Tuning a nanobody against a Saliceae leucine-rich repeat protein

The target was a leucine-rich repeat-containing N-terminal plant-type domain-containing protein from Saliceae, possibly just one domain of it: MSSWNDSIHFCNWVGVSCSLSNGRVVTLNLESQNLVGSIPPSIGNLTYLTGINLLNNSFHGELPEELGRLSRLQHFNVTFNFFGGRIPTNITHCTELTVLSVGGNKLPGEIPHQISSLTKLVFLNLGDFDSS

The starting nanobody was: QVQLVESGGGLVQAGGSLRLSCTASGRTDDPSFYAWFRQAPGKEREFLATVLWQNGRTYYMDSVKGRFTISRDKGKNTVYLQMDSLKPEDTAVYYCTALRFRGGPKIYWGQGTQVTVSS

A model of the two together, with the target as the first chain:
């Protein structure tokens, strides 16, 4: 965890933006980079994240429950990838969410009923349930 | 700083067509994408379709796929929703929205345009 506090050079990485006031990672913008991979559970350690944009890549795997640790997250967009599994119920811990967009993936379509507790959501794209 | 203005709504008979337009005004960096939502009386706002601004890639909810077509014209800063084979169930206020990520995440909404489909 201390390496994240000292990792100012993360802020030089493509798609990574940091707060000028504390040097912490605040956004990940990897839109349309032809990327293949998965979201690691360690994403939950970047607690200053306000935005994650993985729009239009080839990411796969499941959305990790550790996304729920991101209490400042306002914007989560993974539209147009190959994510599977269900949306983790812990996403409801991201009480600042205004955008949740996961359409165009391989999610089986089970939506946490607790999504209604995210009262700040104004842009919600859960996609259709894929046919199998 | 960015304003989205929808137009093209109105009254139409079932089976008919309408084309909605959403024009952006104000200077801003390119959005990640535009989307259309709708809200019928007494119902939650419903996502319909999206278009990526840069390359025009689209995604549609099954409820409108094959009947609605989203598109964009970068030169006019305008997004369209062509709605064909309209049904009374399509009656709603239609909202245009834009998502921008560069400089921090931001979302913009239009004020909506009414579409009424008579049986």
């Amino acid at each position: 965890m201390s390496s994240w506090n000292d990792s100012i050079h993360f802020c030089n990485w493509v798609g990574v933006s940091c707060s000028l006031s504390n040097g912490r990672v605040v956004t990940l913008n990897l839109e349309s980079q032809n990327l293949v991979g998965s979201i690691p559970p360690s994403i939950g350690n970047l607690t200053y994240l306000t935005g994650i944009n993985l729009l239009n890549n080839s990411f796969h795997g499941e959305l990790p429950e550790e996304l729920g640790r991101l209490s400042r997250l306002q914007h989560f967009n993974v539209t147009f990838n190959f994510f599977g599994g269900r949306i983790p119920t812990n996403i409801t811990h991201c009480t600042e969410l205004t955008v949740l967009s996961v359409g165009g993936n391989k999610l089986p379509g089970e939506i946490p009923h607790q999504i209604s507790s995210l009262t700040k959501l104004v842009f919600l794209n859960l996609g259709d349930f894929d046919s199998s | 700083q960015v304003q989205l203005v929808e137009s093209g709504g109105g009254l139409v008979q079932a089976g008919g067509s309408l084309r909605l337009s959403c024009t952006a005004s104000g200077r801003t960096d390119d959005p990640s994408f535009y989307a259309w939502f709708r809200q019928a009386p007494g119902k939650e706002r419903e996502f319909l379709a999206t278009v990526l601004w840069q390359n025009g890639r689209t995604y549609y909810m099954d409820s409108v796929k094959g009947r609605f077509t989203i598109s964009r014209d970068k030169g006019k800063n305008t997004v369209y929703l062509q709605m064909d084979s309209l049904k009374p169930e399509d009656t709603a206020v239609y909202y245009c929205t834009a998502l921008r990520f560069r400089g921090g995440p931001k979302i913009y909404w239009g004020q909506g345009t009414q579409v009424t489909v008579s049986s």

The site spanned the target's strands, including Asn53, His75, Asn77, Val99 and Phe123, and neighboring loops bearing Leu55, Asn56, Phe80 and Asp128. All three CDRs and part of the nanobody framework touched it. Residues are numbered sequentially along each chain, without an antibody scheme. All structures and binding changes were computed, and none was measured in the lab. Each design was built on and compared with the best so far, called the template.

1. Ser32Gly + Arg102Ser increased predicted affinity. In CDR1, glycine gave up serine's hydrogen bond to the target's Glu31, while position 102 in CDR3 only grazed target Asn29 before and after. Elsewhere, nanobody Gln54 gained a hydrogen bond to the target's Ser32, and nanobody Arg57 lost one to Asn56. Neither mutation could be credited alone, and both entered the template.

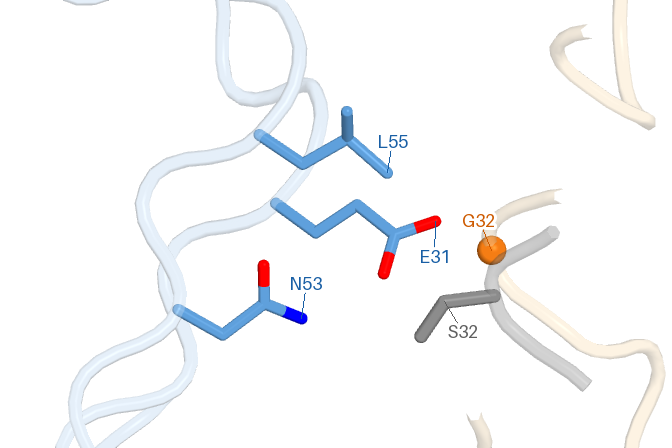
Ser32Gly near target Glu31, Asn53 and Leu55, with the old side chain gray, the new one orange and target residues blue. Here and below, any dashes link polar atoms that lie close in one sampled model; a bond that most other predictions lack is treated as absent in the text.

2. Ile107Leu, in CDR3, was disfavored by the calculation. Isoleucine had rested on the target's Thr98 and Val99, whereas leucine lay against Phe123, with which nanobody Leu99 lost contact. Moving the side chain's branch point apparently disturbed how these neighbors shared the hydrophobic surface.

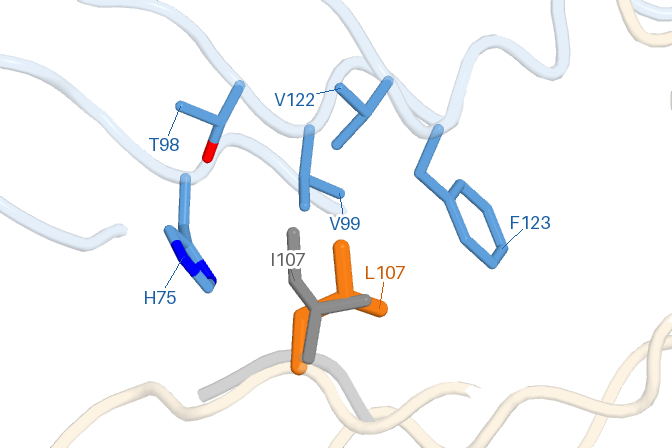
Ile107Leu with target Thr98, Val99 and Phe123.

3. With Phe33Asp, computed binding fell sharply. The CDR1 ring had covered the target's Leu55, Asn77 and Phe123, and the variant could not be placed reliably. Aspartate may have been too short to keep that packing or find a partner for its charge.

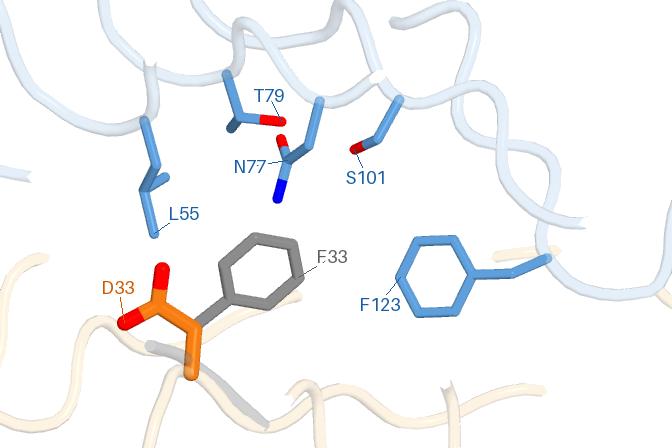
Phe33Asp laid onto the template's pose, with target Leu55, Asn77 and Phe123.

4. Gln54Ser left predicted affinity about the same. The shorter CDR2 side chain lost the hydrogen bond to target Ser32, while nanobody Arg57 regained its bond to Asn56, perhaps in compensation. The template kept glutamine.

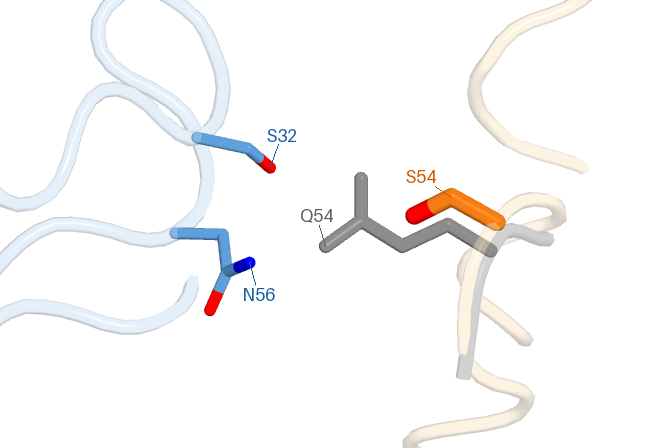
Gln54Ser with target Ser32 and Asn56.

5. Phe33Glu was favored by the calculation. Glutamate gave up the ring's contact with target Phe123, but still lay against Leu55 and now hydrogen-bonded to Asn77. One methylene longer than aspartate, it probably had the reach to pack with its stem and accept a hydrogen bond at its tip. This design became the template.

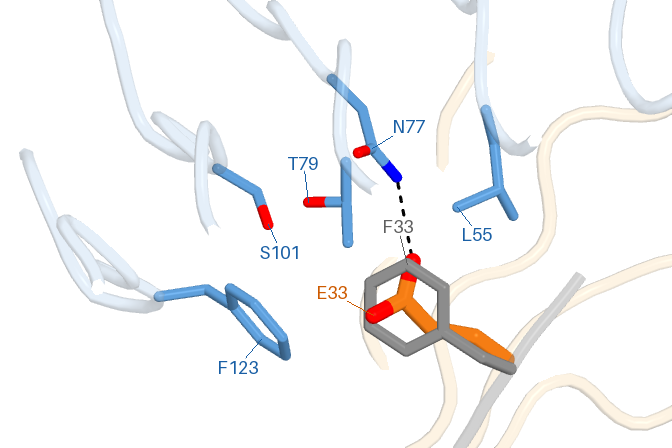
Phe33Glu with target Leu55, Asn77 and Phe123.

6. Arg57Ser + Leu99Gly caused a large drop in predicted affinity. In the template, Arg57 of CDR2 had hydrogen-bonded to target Asn56 and leaned on Phe80, and Leu99 of CDR3 had touched the target's Val99 and Phe123. No dependable pose emerged. Shrinking both side chains plausibly removed too much contact surface, though their shares could not be separated.

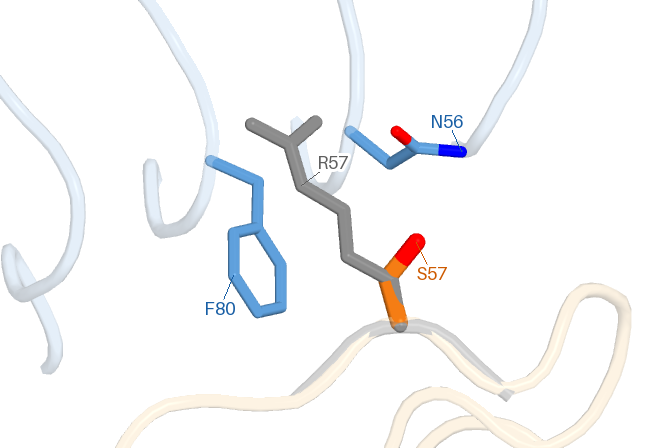
Arg57Ser laid onto the template's pose, with target Asn56 and Phe80.

7. Gln54Ser, now on the Glu33 template, again made little difference to computed binding. Glutamine had only brushed the target's Ser32 here, and serine made no lasting contact, so there seemed little to lose. The template was unchanged.

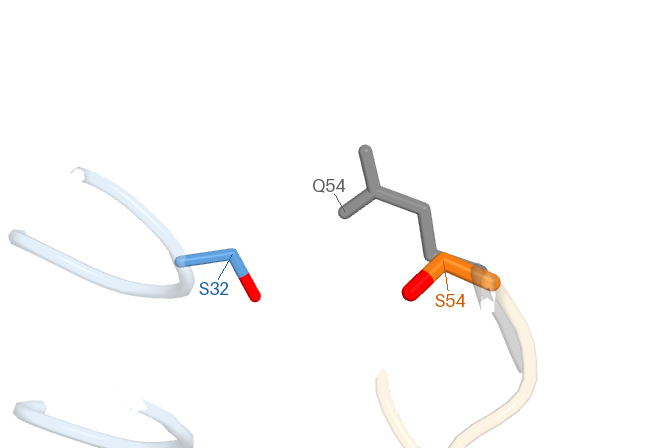
Gln54Ser beside target Ser32.

8. Computed binding went down with Phe101Thr. This CDR3 ring had spread over the target's Thr27, Leu28, Asn29, Gly51, Ile52, Asn53 and His75. Threonine hydrogen-bonded to Asn29 and Asn53 and still touched His75, but lost the rest. Broad coverage of these strands seemed worth more than the new polar bonds.

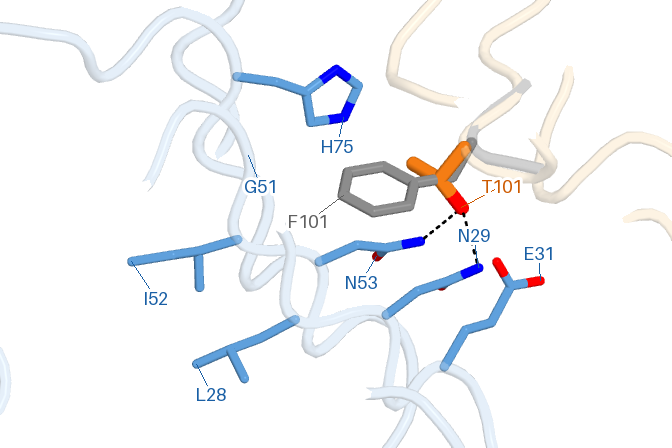
Phe101Thr with target Asn29, Gly51, Ile52, Asn53 and His75.

9. The calculation strongly disfavored Thr97Leu, at the base of CDR3. Both side chains touched target Phe123, but contacts shifted around them. Nanobody Phe47 and Ile107 picked up Phe123 and Val122, respectively, while Glu33 lost Leu55, Thr50 lost Phe80 and Met61 lost Gly127. The larger leucine may have wedged the nanobody into a poorer fit.

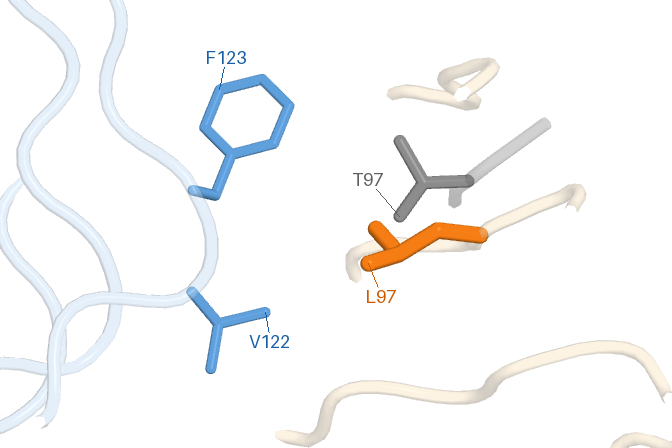
Thr97Leu with target Val122 and Phe123.

10. Asn55Arg + Pro105Thr had no clear effect on predicted affinity. In CDR2, asparagine had skimmed target Asn56, whereas arginine hydrogen-bonded to the backbone of target Ser32. In CDR3, threonine kept proline's contact with His75 and added a hydrogen bond to it. However, nanobody Phe101 lost its packing against Leu28 and Ile52, so gains and losses may have cancelled. Neither mutation was kept.

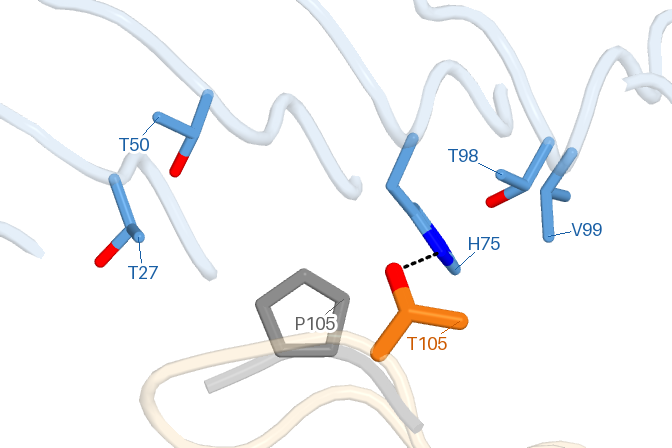
Pro105Thr with target Thr27, His75 and Thr98.

11. Predicted affinity decreased steeply with Leu99Val. The shorter side chain still met target Phe123 but no longer reached the target's Val99, and nanobody Ile107 lost Thr98. Hydrophobicity alone was apparently insufficient, and leucine's length was probably needed to span the patch.

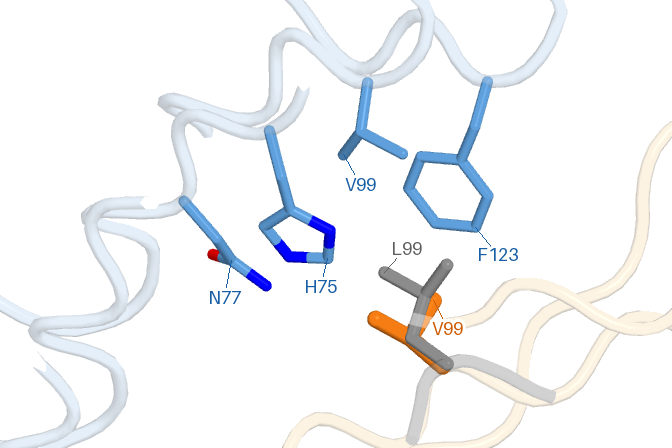
Leu99Val with target His75, Val99 and Phe123.

12. Tyr59Val, in CDR2, raised computed binding. Tyrosine had touched the target's Phe80, Gly103, Gly104 and Gly127 and hydrogen-bonded to the Asp128 backbone. Valine kept Phe80 and Gly127 and nestled against Asp128 and Phe129. Nanobody Arg57 also reached Phe129, and Gln54 bonded to Asn56. Framework Asp62 lost a backbone hydrogen bond to Asp128, but also its close approach to that like charge. The smaller side chain may have let the target's loop settle with less repulsion. Val59 joined the template.

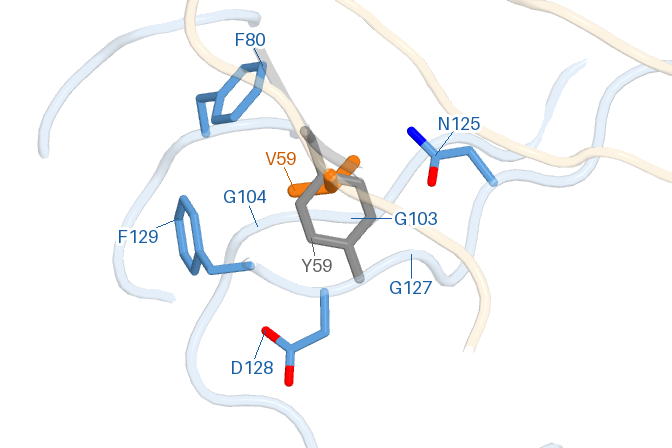
Tyr59Val with target Phe80, Gly127, Asp128 and Phe129.

13. The calculation was indifferent to Ser102Ala. Serine had scarcely reached target Asn29, and alanine had no stable contact, suggesting that the hydroxyl contributed little. Serine stayed.

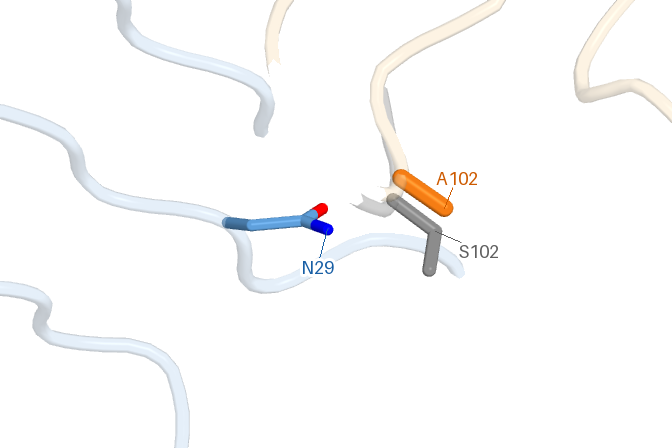
Ser102Ala beside target Asn29.

14. Arg57Ile left computed binding essentially level and was not adopted. Isoleucine kept arginine's packing on target Phe80 but lost Phe129, and nanobody Gln54 lost its bond to Asn56. A nonpolar surface against Phe80 seemed sufficient, with no need for a positive charge.

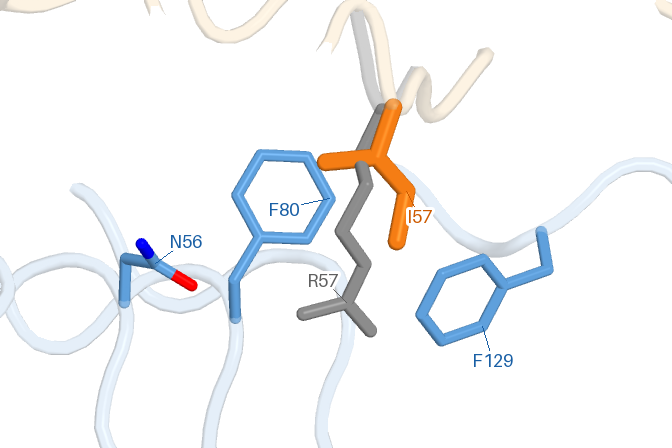
Arg57Ile with target Asn56, Phe80 and Phe129.

15. Glu33Lys was heavily disfavored by the calculation. Glutamate had packed against target Leu55 and hydrogen-bonded to Asn77, whereas the lysine variant had no trustworthy pose. Lysine's longer, positive side chain cannot accept a hydrogen bond and probably fitted this spot poorly.

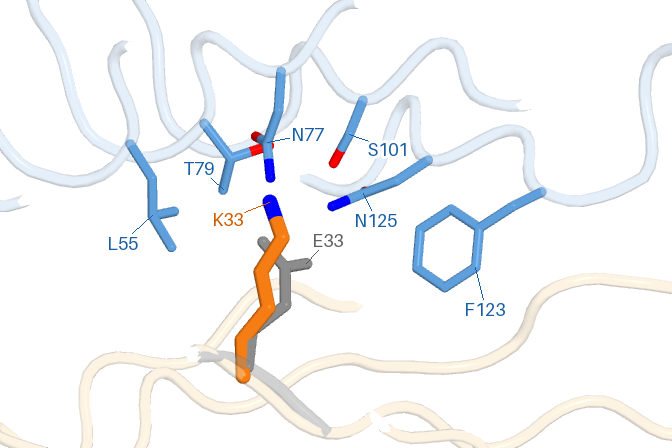
Glu33Lys laid onto the template's pose, with target Leu55 and Asn77.

16. Predicted affinity held steady with Ser102Gly. Like serine, glycine made only glancing contact with target Asn29, consistent with a position at the rim of the interface. The template stayed as it was.

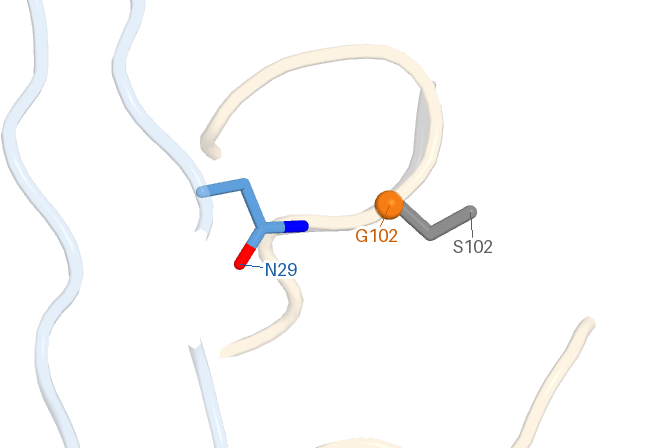
Ser102Gly beside target Asn29.

17. Leu99Thr lowered computed binding. Leucine had bridged the target's His75, Val99 and Phe123, but threonine touched only Phe123. As with valine, a short, branched side chain seemed to lack the reach. The contacts did not explain why the penalty was milder, and the templates differed.

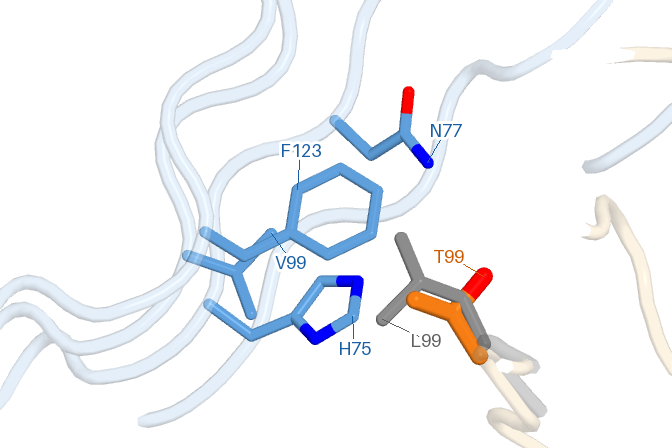
Leu99Thr with target His75, Val99 and Phe123.

18. Gln54Tyr was neither favored nor disfavored by the calculation. Glutamine's hydrogen bonds to target Ser32 and Asn56 gave way to a faint touch on Asn56. As with serine, losing the amide appeared to cost little, and the mutation was not carried forward.

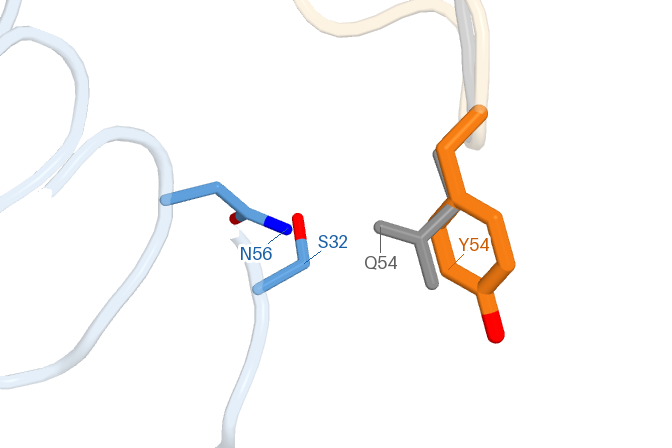
Gln54Tyr with target Ser32 and Asn56.

The best design carried Ser32Gly + Phe33Glu + Tyr59Val + Arg102Ser, and had a confidently modelled interface and much higher predicted affinity than the start: QVQLVESGGGLVQAGGSLRLSCTASGRTDDPGEYAWFRQAPGKEREFLATVLWQNGRTVYMDSVKGRFTISRDKGKNTVYLQMDSLKPEDTAVYYCTALRFSGGPKIYWGQGTQVTVSS

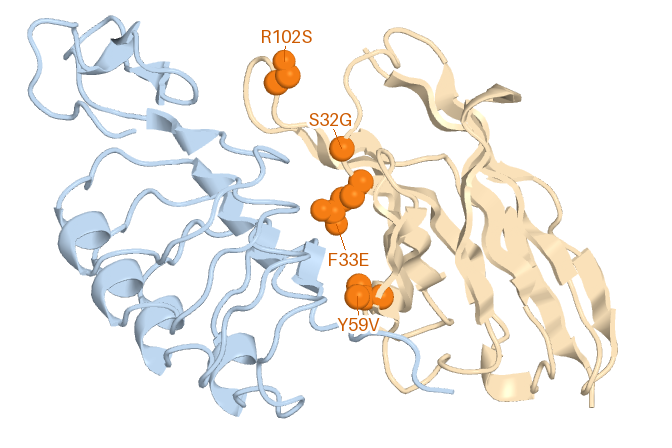
The final complex, with the target pale blue, the nanobody pale orange and side chains that differ from the start as orange spheres.

Overall, the predictions favored close, mostly nonpolar packing by CDR3 across the target's strands. They called for a broad ring at nanobody position 101 over Gly51, Asn53 and His75, leucine at 99 to bridge the target's Val99 and Phe123, and isoleucine at 107 beside Val99. Framework Ala35 and Phe37 also lined Phe123, though they were never varied. At nanobody position 33, glutamate was preferred, packing on Leu55 and bonding to Asn77. At 59, compact valine beat tyrosine against Phe80 and the Gly127 to Phe129 loop, which framework Tyr60 and Lys65 also engaged in the final model.

The predictions argued against aspartate or lysine at nanobody position 33, leucine at 97 or 107, and shorter side chains at 99 or 101. Position 54 tolerated varied sizes, 57 accepted isoleucine as well as arginine, and 102 accepted each small residue tried. Added hydrogen bonds brought no predicted gain where they came at the expense of Phe101's packing.